A phenylalanine, set in a loop between a glycine and a threonine, is the most distinctive residue of the site explored here. The target is an SCP2 sterol-binding domain-containing protein from Brevibacillus, and the binder is a nanobody.

Target sequence: MSEVEIALSKFIANTNSKPCEIAGFNAVYHITLQGKEVGEYEVIFANDRASYQRGFTLDAGCIVELSEADLLKWLNGQLNPAASIITGKLKIQGDMLFSIKLQTLLHTFQI

Starting nanobody: QVQLQESGGGLVQAGGSLRLSCAASGSDLSDAAMGWYRQAPGKEREFVATITFNEITLYADSVKGRFTISRDNAKNTVYLQMNSLKPEDTAVYYCAVRLPSYSGGRLGPRYWGQGTQVTVSS

Here is the predicted structure of the unmutated complex.
């Protein structure tokens, strides 16, 4: 497993340990790691659970682009998402409520 | 090259139930999403339900609470249990497989079944 996959797996496990924070929340996110040939991850919130997989198999309400290093920092609670958006290090497109919720969940369940 | 074989369609009275099955063969589907679409005469094909490889389920609003999708990964088979059927559920139901897309690709299904007719009489 790559470092990103280990970190994502821990974030998913943290989130699923407190499913009340995602109860009734249904969303699909596409994460693309800049400059990587194989840097696509699909994060799914459904059925009061979170999961991820490699590659995109569902339509997403929110698309996220950043470097691998910045994703690792974000998962570790070391990235300021607002500042990263302003500087162009983090691009988020799509539903605003999904964008805000993802930022909240990443903060709450940082690894 | 994935082949999809659908079964379970037919004629049913409103309020009745049907269970559709779709067996997939010919490729590794361990990371694929499997699902159902339907097309009524004169209308565009529409999404009904999908299930991920780890059994996360998504439904169209028009079928929530009445339809249940499930999969058996050992048999490479997806099922659609359709309860409380209405005449507006009348359509050809298509099994579909969505393979992971990694860059620039279309997010629609890669493979389609031939379809099975479901007719709900009033």

All structures and effects on binding are computed, reflecting a prediction model's judgment of the interface rather than any measurement. Residues are numbered sequentially along each chain, not by an antibody scheme. Each candidate is made from the current lead and compared with it. The first lead is the starting nanobody, which cannot be placed reliably on the target.

## Candidate 1: positions 52 and 110

What does T52N/R110D do, with one replacement in CDR2 and the other in CDR3?

The pair ranks about level with the starting nanobody and is not kept. Trading a hydroxyl for an amide at binder position 52 and reversing the charge at 110 leaves the binding geometry uncertain, so there are no contacts to interpret.

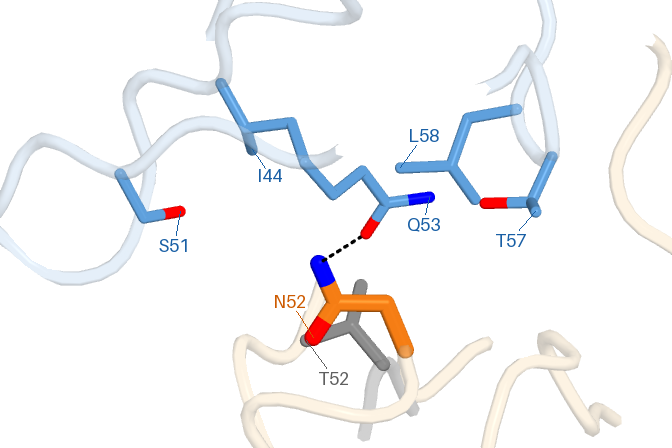
T52N, with the old side chain in gray, the new one in orange and target residues, including Ile44, Gln53 and Leu58, in blue. The close-ups each come from a single predicted structure, whose polar contacts are dashed; the discussion ignores those that don't recur across predictions.

## Candidate 2: positions 57 and 104

How does T57A/G104S fare, trimming a CDR2 side chain and adding a small one in CDR3?

Predicted affinity rises, and this becomes the current lead. The nanobody now takes up a defined position, with its Ala57 grazing target Ala46 and Asn47 and its Ser104 grazing target Phe56 and Glu65. Such faint contacts do little to explain the gain, and neither replacement can be credited alone.

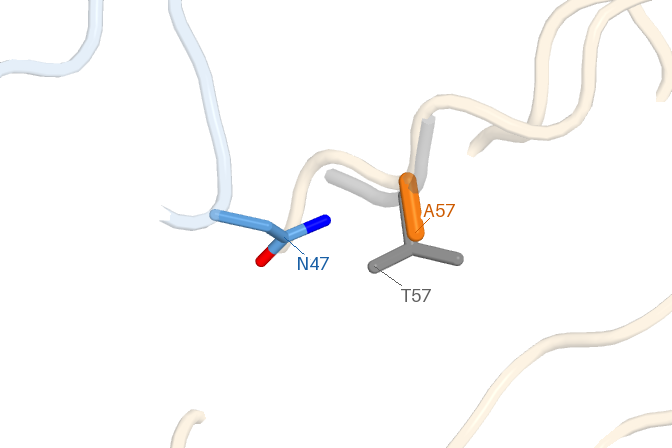
T57A beside target Asn47.

## Candidate 3: positions 98 and 100

What follows when R98L/P100A puts two aliphatic side chains into CDR3?

The pair is predicted to be severely damaging and is dropped. In the current lead, binder Arg98 and Pro100 both rest against target Thr57, and Arg98 forms a salt bridge with target Asp59. The candidate has no dependable placement. Losing the charge pair, the proline's stiffness or both could be responsible.

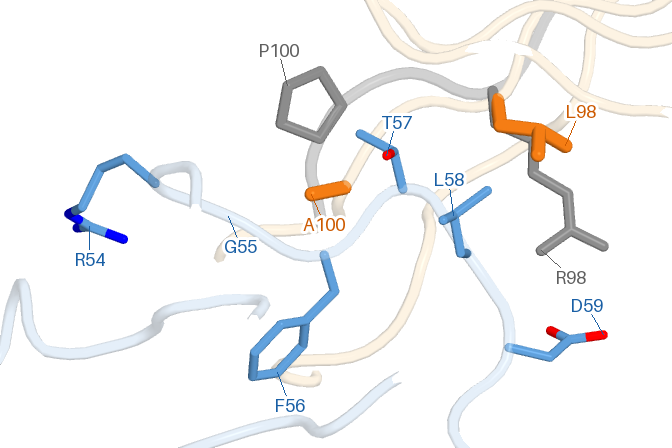
R98L/P100A laid onto the earlier design's pose, along target residues Arg54 to Asp59.

## Candidate 4: position 57

Does A57H in CDR2 change the ranking?

It is predicted to be tolerated, with no real gain, so the binder keeps Ala57. Where alanine only brushes target Ala46 and Asn47, histidine makes a backbone hydrogen bond to Asn47. A new hydrogen bond need not be a net benefit, since polar groups give up bonds to water to form it.

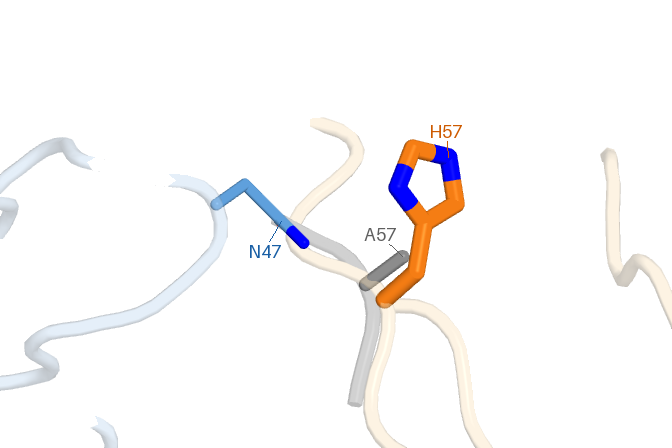
A57H next to target Asn47.

## Candidate 5: positions 98 and 100

What about R98Y/P100N, which offers two hydrogen-bonding side chains in CDR3?

This candidate ranks far lower and is set aside. The nanobody can no longer be positioned with confidence, so the contacts of its Arg98 and Pro100 with the target loop have no clear successors. Tyrosine cannot form a salt bridge with target Asp59, and asparagine restrains a loop less than proline, though the two effects cannot be separated here.

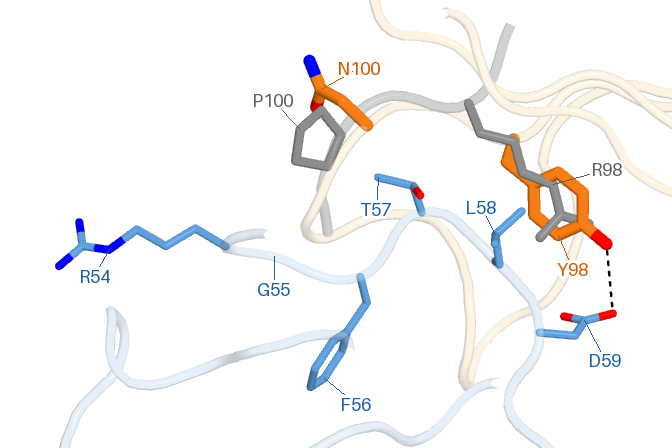
R98Y/P100N with the target stretch from Arg54 to Asp59.

## Candidate 6: position 56

What happens when I56F places an aromatic ring in CDR2?

Predicted affinity rises sharply, making this the current lead. Binder Ile56 packs only against target Ile44, whereas phenylalanine also covers Ala46, Arg49, Ala50 and Ser51. The broad ring probably suits the nonpolar parts of this strand surface.

Other contacts appear too. Binder Asn54 hydrogen-bonds to target Ser51, binder Leu58 meets target Asn26, and binder Arg98 hydrogen-bonds to the backbone of target Thr57. One side chain seems to improve the seating of both loops.

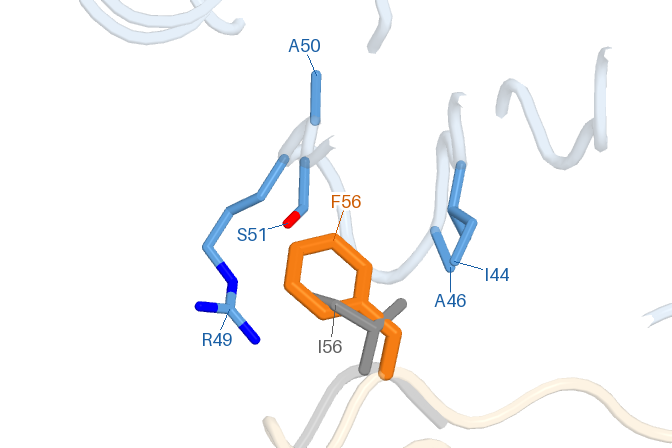
I56F among target Ile44, Ala46, Arg49, Ala50 and Ser51.

## Candidate 7: positions 31 and 52

How does D31H/T52S, spanning CDR1 and CDR2, compare?

It ranks lower, and neither replacement is retained. Binder Asp31 lightly touches target Gln53 and Thr57, while His31 makes a backbone hydrogen bond to Gln53. Binder Thr52 packs against target Leu58, but serine only skims that residue and Ile44. Losing threonine's methyl group may loosen the packing, although the histidine could also be at fault.

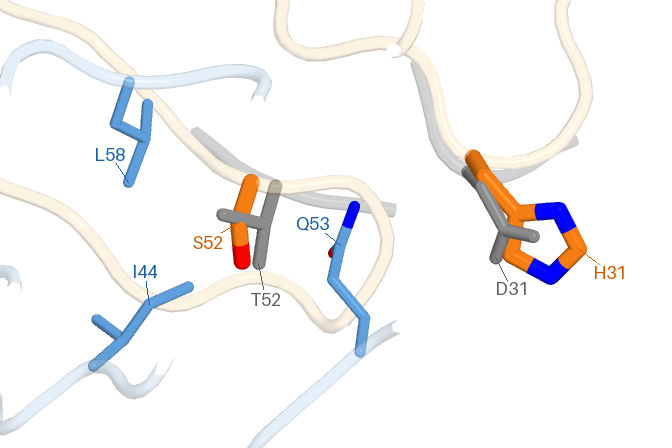
D31H/T52S with target Ile44, Gln53 and Leu58.

## Candidate 8: position 31

What does the charge reversal D31K do in CDR1?

It is predicted to be advantageous and joins the current lead. Like the aspartate before it, binder Lys31 makes only glancing contact with target Gln53 and Thr57, so the contacts do not explain the gain. A longer-range electrostatic effect is possible, given acidic target residues such as Glu40 and Asp59.

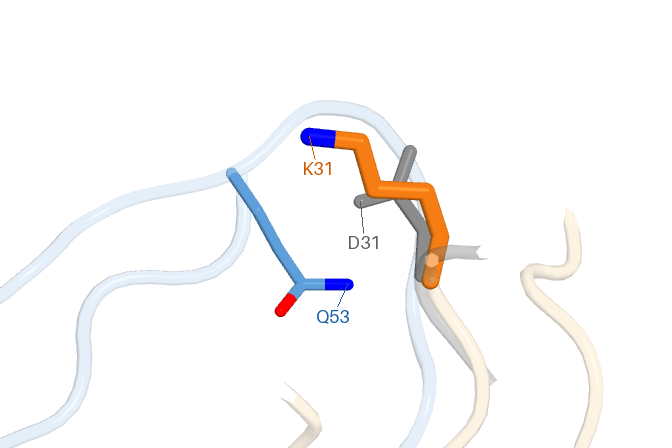
D31K near target Gln53.

## Candidate 9: position 31

How does K31Y fare at the same spot?

Predicted affinity falls steeply, so the binder keeps Lys31. Tyrosine engages target Gln53 more closely than lysine does, packing against it and making a backbone hydrogen bond. However, binder Phe53 loses its own packing with Gln53, and binder Leu58 leaves target Asn26. The ring appears to gain its contact at the expense of the existing fit.

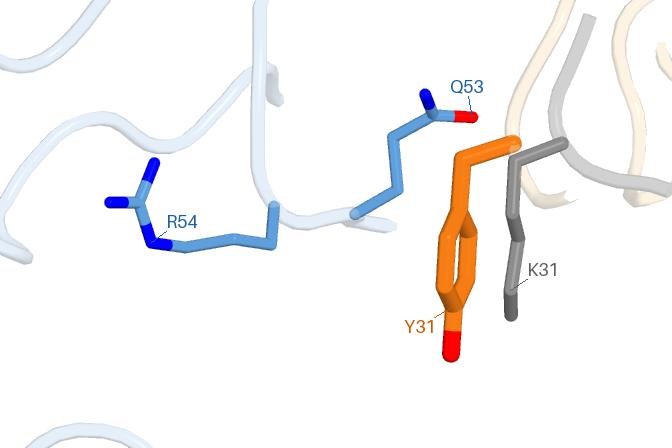
K31Y beside target Gln53 and Arg54.

## Candidate 10: positions 53 and 107

What comes of the conservative pair F53Y/L107I?

Predicted affinity holds about steady, and the current lead stands. In CDR2, binder Tyr53 lies against target Gln53 as phenylalanine does, suggesting that the shared ring makes this contact. In CDR3, neither leucine nor isoleucine at 107 has a lasting contact with the target in this comparison.

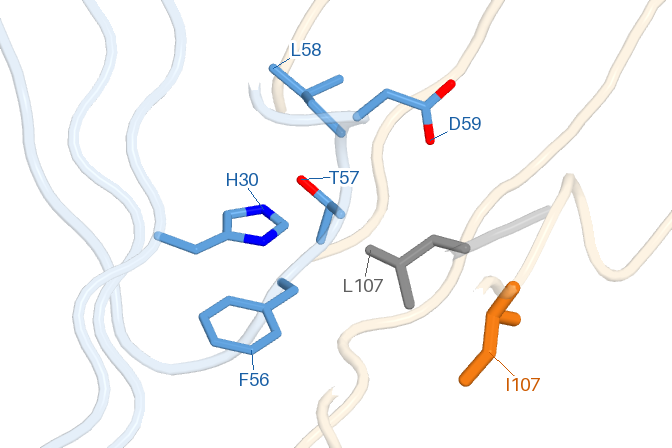
L107I with target His30 and Phe56 to Asp59.

## Candidate 11: position 100

What is the effect of P100W in CDR3?

The replacement is predicted to be highly damaging and is discarded. Binder Pro100 sits against target Thr57, but with tryptophan the nanobody finds no well-defined position. The large ring may not fit, or the loop may need the restraint that proline gives it in this lead.

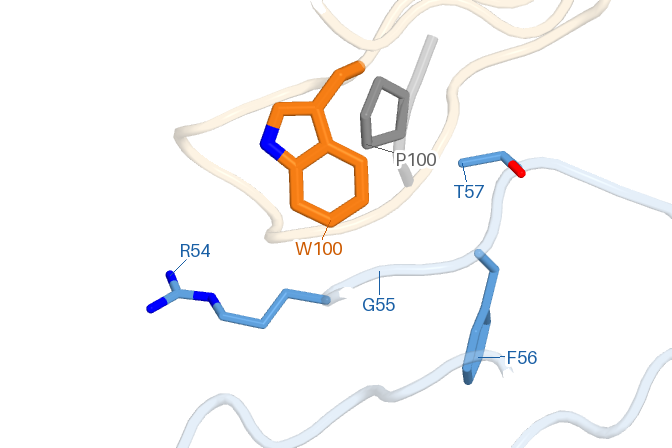
P100W alongside target Arg54, Gly55, Phe56 and Thr57.

## Candidate 12: position 100

And P100I, which brings a smaller, branched side chain?

It too ranks far below the current lead, so the binder's Pro100 stays. The proline's packing against target Thr57 again gives way to an uncertain placement. Tryptophan's bulk is therefore unlikely to be the whole story, and a change in CDR3 shape is a plausible common cause.

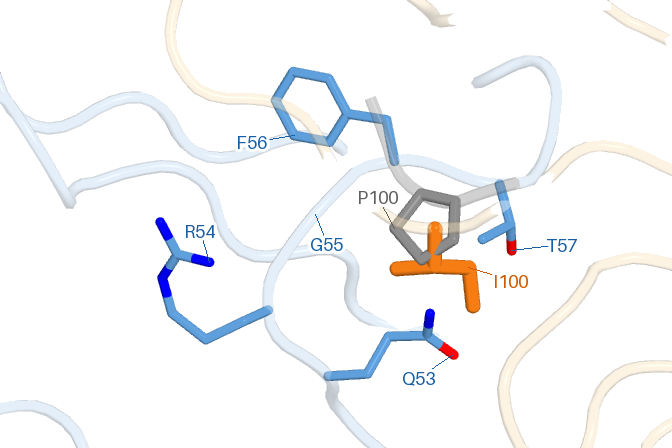
P100I laid onto the earlier design's pose, with target residues Gln53 to Thr57.

## Candidate 13: position 56

What happens when F56I restores the original CDR2 residue?

Predicted affinity falls a long way, and the binder retains Phe56. The ring's broad packing shrinks to light touches on target Ile44, Ala46, Asn47 and Ser51. Binder Asn54 loses its hydrogen bond to target Ser51, and binder Leu58 moves from target Asn26 to target Leu58. This largely mirrors candidate 6, supporting the idea that position 56 helps seat its neighbors.

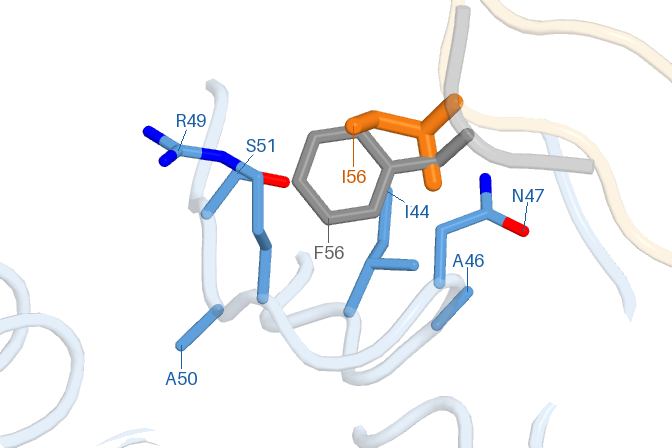
F56I with target residues including Ile44, Ala46, Arg49 and Ser51.

## Candidate 14: position 55

How does CDR2 respond to E55P?

The candidate ranks much lower and is not carried forward. Binder Glu55 only brushes target Asn47 and Arg49, and proline has no persistent contact, yet the surroundings rearrange. Binder Thr52 gains packing with target Gln53, and binder Asn54 bonds to the backbone of target Tyr52. Binder Leu58 leaves target Asn26 for target Leu58, which loses its contact with binder Thr50. Proline's constrained backbone probably reshapes the loop.

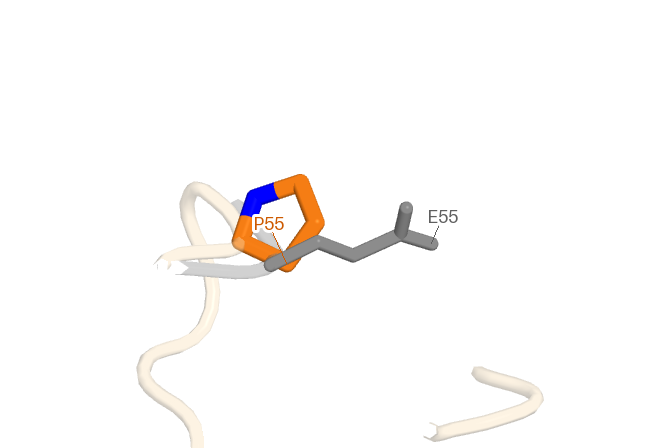
E55P, with the old binder laid onto the new pose and no target residue close enough to draw.

## Candidate 15: positions 100 and 107

Where does the CDR3 pair P100I/L107M land?

It is predicted to be strongly damaging, leaving the current lead unchanged. Beforehand, binder Pro100 contacts target Thr57 and binder Leu107 has no stable partner. Afterward, the whole arrangement is uncertain. The result resembles P100I alone, with no sign that methionine compensates.

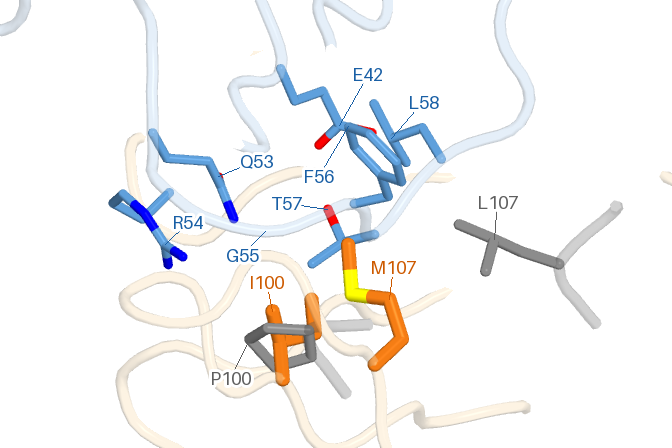
P100I/L107M laid onto the earlier design's pose, with target Glu42 and Gln53 to Leu58.

## Candidate 16: positions 100 and 105

Where does P100I/G105R, also within CDR3, land?

It ranks higher, and both replacements enter the current lead. Binder Ile100 packs against target Gly55 as well as Thr57, the proline's partner. Two packing contacts are lost: binder Phe53 with target Gln53, and binder Tyr102 with target Glu40.

Because P100I alone ranks far lower on the same lead, G105R makes the difference in this pairing. The contacts do not show how, since neither glycine nor arginine at 105 touches the target consistently. Replacing a flexible glycine may steady the loop, or the added positive charge may help at a distance.

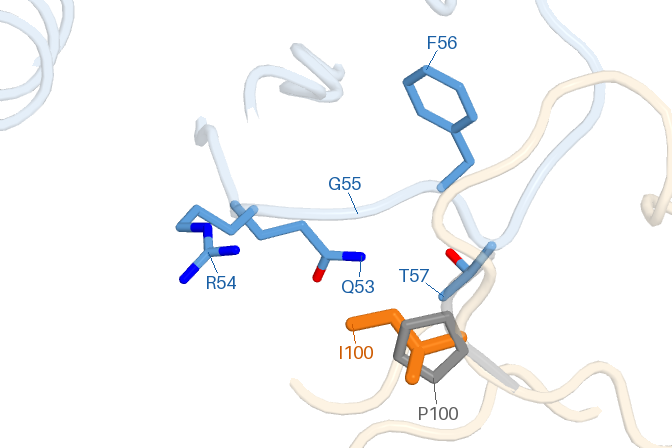
P100I beside target residues Gln53 to Thr57.

## Candidate 17: positions 56 and 105

What results from F56I/R105G, which returns two positions to their starting residues?

Predicted affinity falls heavily, and the pair is rejected. Binder Ile56 keeps only target Ile44 of the ring's packing partners, while binder Gly105 grazes target His30. Binder Asn54, Leu58 and Leu107 lose their contacts with target Ser51, Asn26 and Phe56, respectively. New packing by binder Ala33, Phe53 and Leu58 against target Thr57, Gln53 and Ala46 apparently does not compensate. F56I alone ranks far lower in candidate 13, so it may explain much of this, but the share due to R105G is unknown.

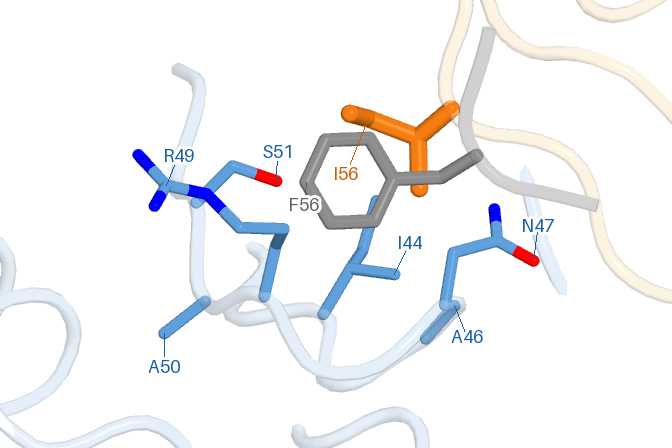
F56I near target residues including Ile44, Ala46, Asn47 and Ser51.

## Candidate 18: position 56

How does F56L, with a differently branched side chain, compare?

Leucine is predicted to be tolerated, ranking about the same, so the binder's Phe56 stays. Leucine reaches target Ile44, Ala46, Arg49 and Ser51, missing only Ala50. Binder Leu58 gains packing with target Ala46, while binder Thr52 loses it with target Leu58. Aromaticity thus seems unnecessary. Leucine and phenylalanine both branch farther from the backbone than isoleucine, which may let them spread over this surface.

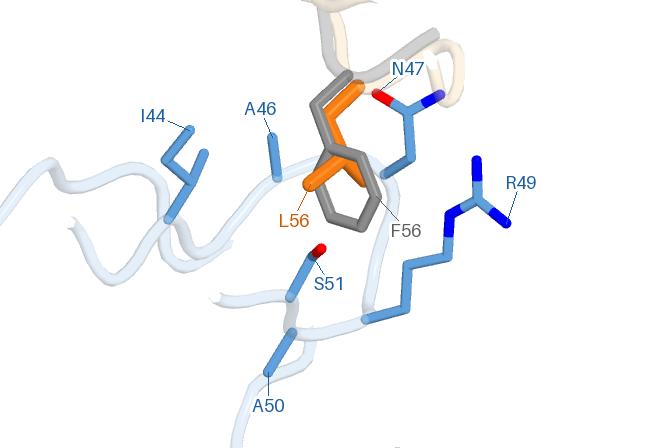
F56L among target residues including Ile44, Ala46, Arg49 and Ser51.

## The overall best design

Candidate 16 is the best design, carrying D31K/I56F/T57A/P100I/G104S/G105R. It ranks far higher than the starting nanobody, and its interface is predicted with confidence.

Final sequence: QVQLQESGGGLVQAGGSLRLSCAASGSDLSKAAMGWYRQAPGKEREFVATITFNEFALYADSVKGRFTISRDNAKNTVYLQMNSLKPEDTAVYYCAVRLISYSSRRLGPRYWGQGTQVTVSS

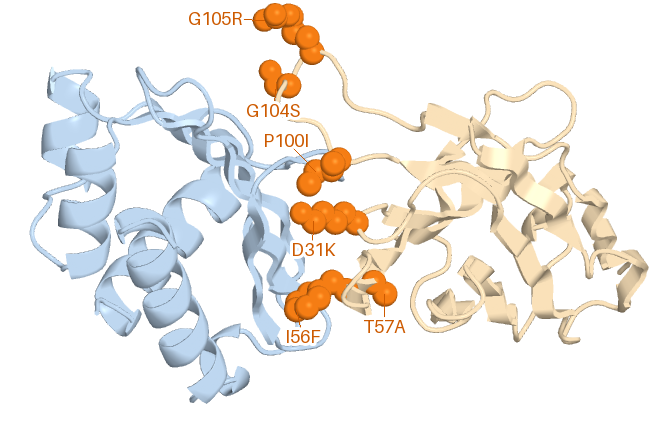
The whole final complex, with the target in pale blue, the binder in pale orange and the side chains that differ from the start as orange spheres.

## What this target wants

On the target's strands, the predictions favor a hydrophobic side chain at binder position 56 that spans target Ile44, Ala46, Arg49 and Ser51. Phenylalanine and leucine both serve. Around it, binder Asn54 hydrogen-bonds to target Ser51, and the backbone of binder Glu55 bonds to target Asn47. Binder Leu58 rests on target Asn26, and binder Thr50 and Thr52 meet target Leu58.

Along the target loop from Gly55 to Asp59, the favored design uses CDR3. Binder Arg98 pairs with target Asp59, bonds to the backbone of target Thr57 and packs against target Leu58, though it is never replaced on its own. Binder Ser101 shares a backbone hydrogen bond with target Phe56, while binder Tyr102 and Leu107 cover target Gly55 and Phe56. At binder position 100, the predictions favor isoleucine when Arg105 accompanies it, and otherwise proline. At the edge of the interface, they prefer lysine at binder position 31.

The predictions argue against giving the binder isoleucine at 56, proline at 55 or tyrosine at 31, and against replacing Pro100 alone or together with Arg98. They favor keeping both loops seated over adding a local contact that disturbs the rest.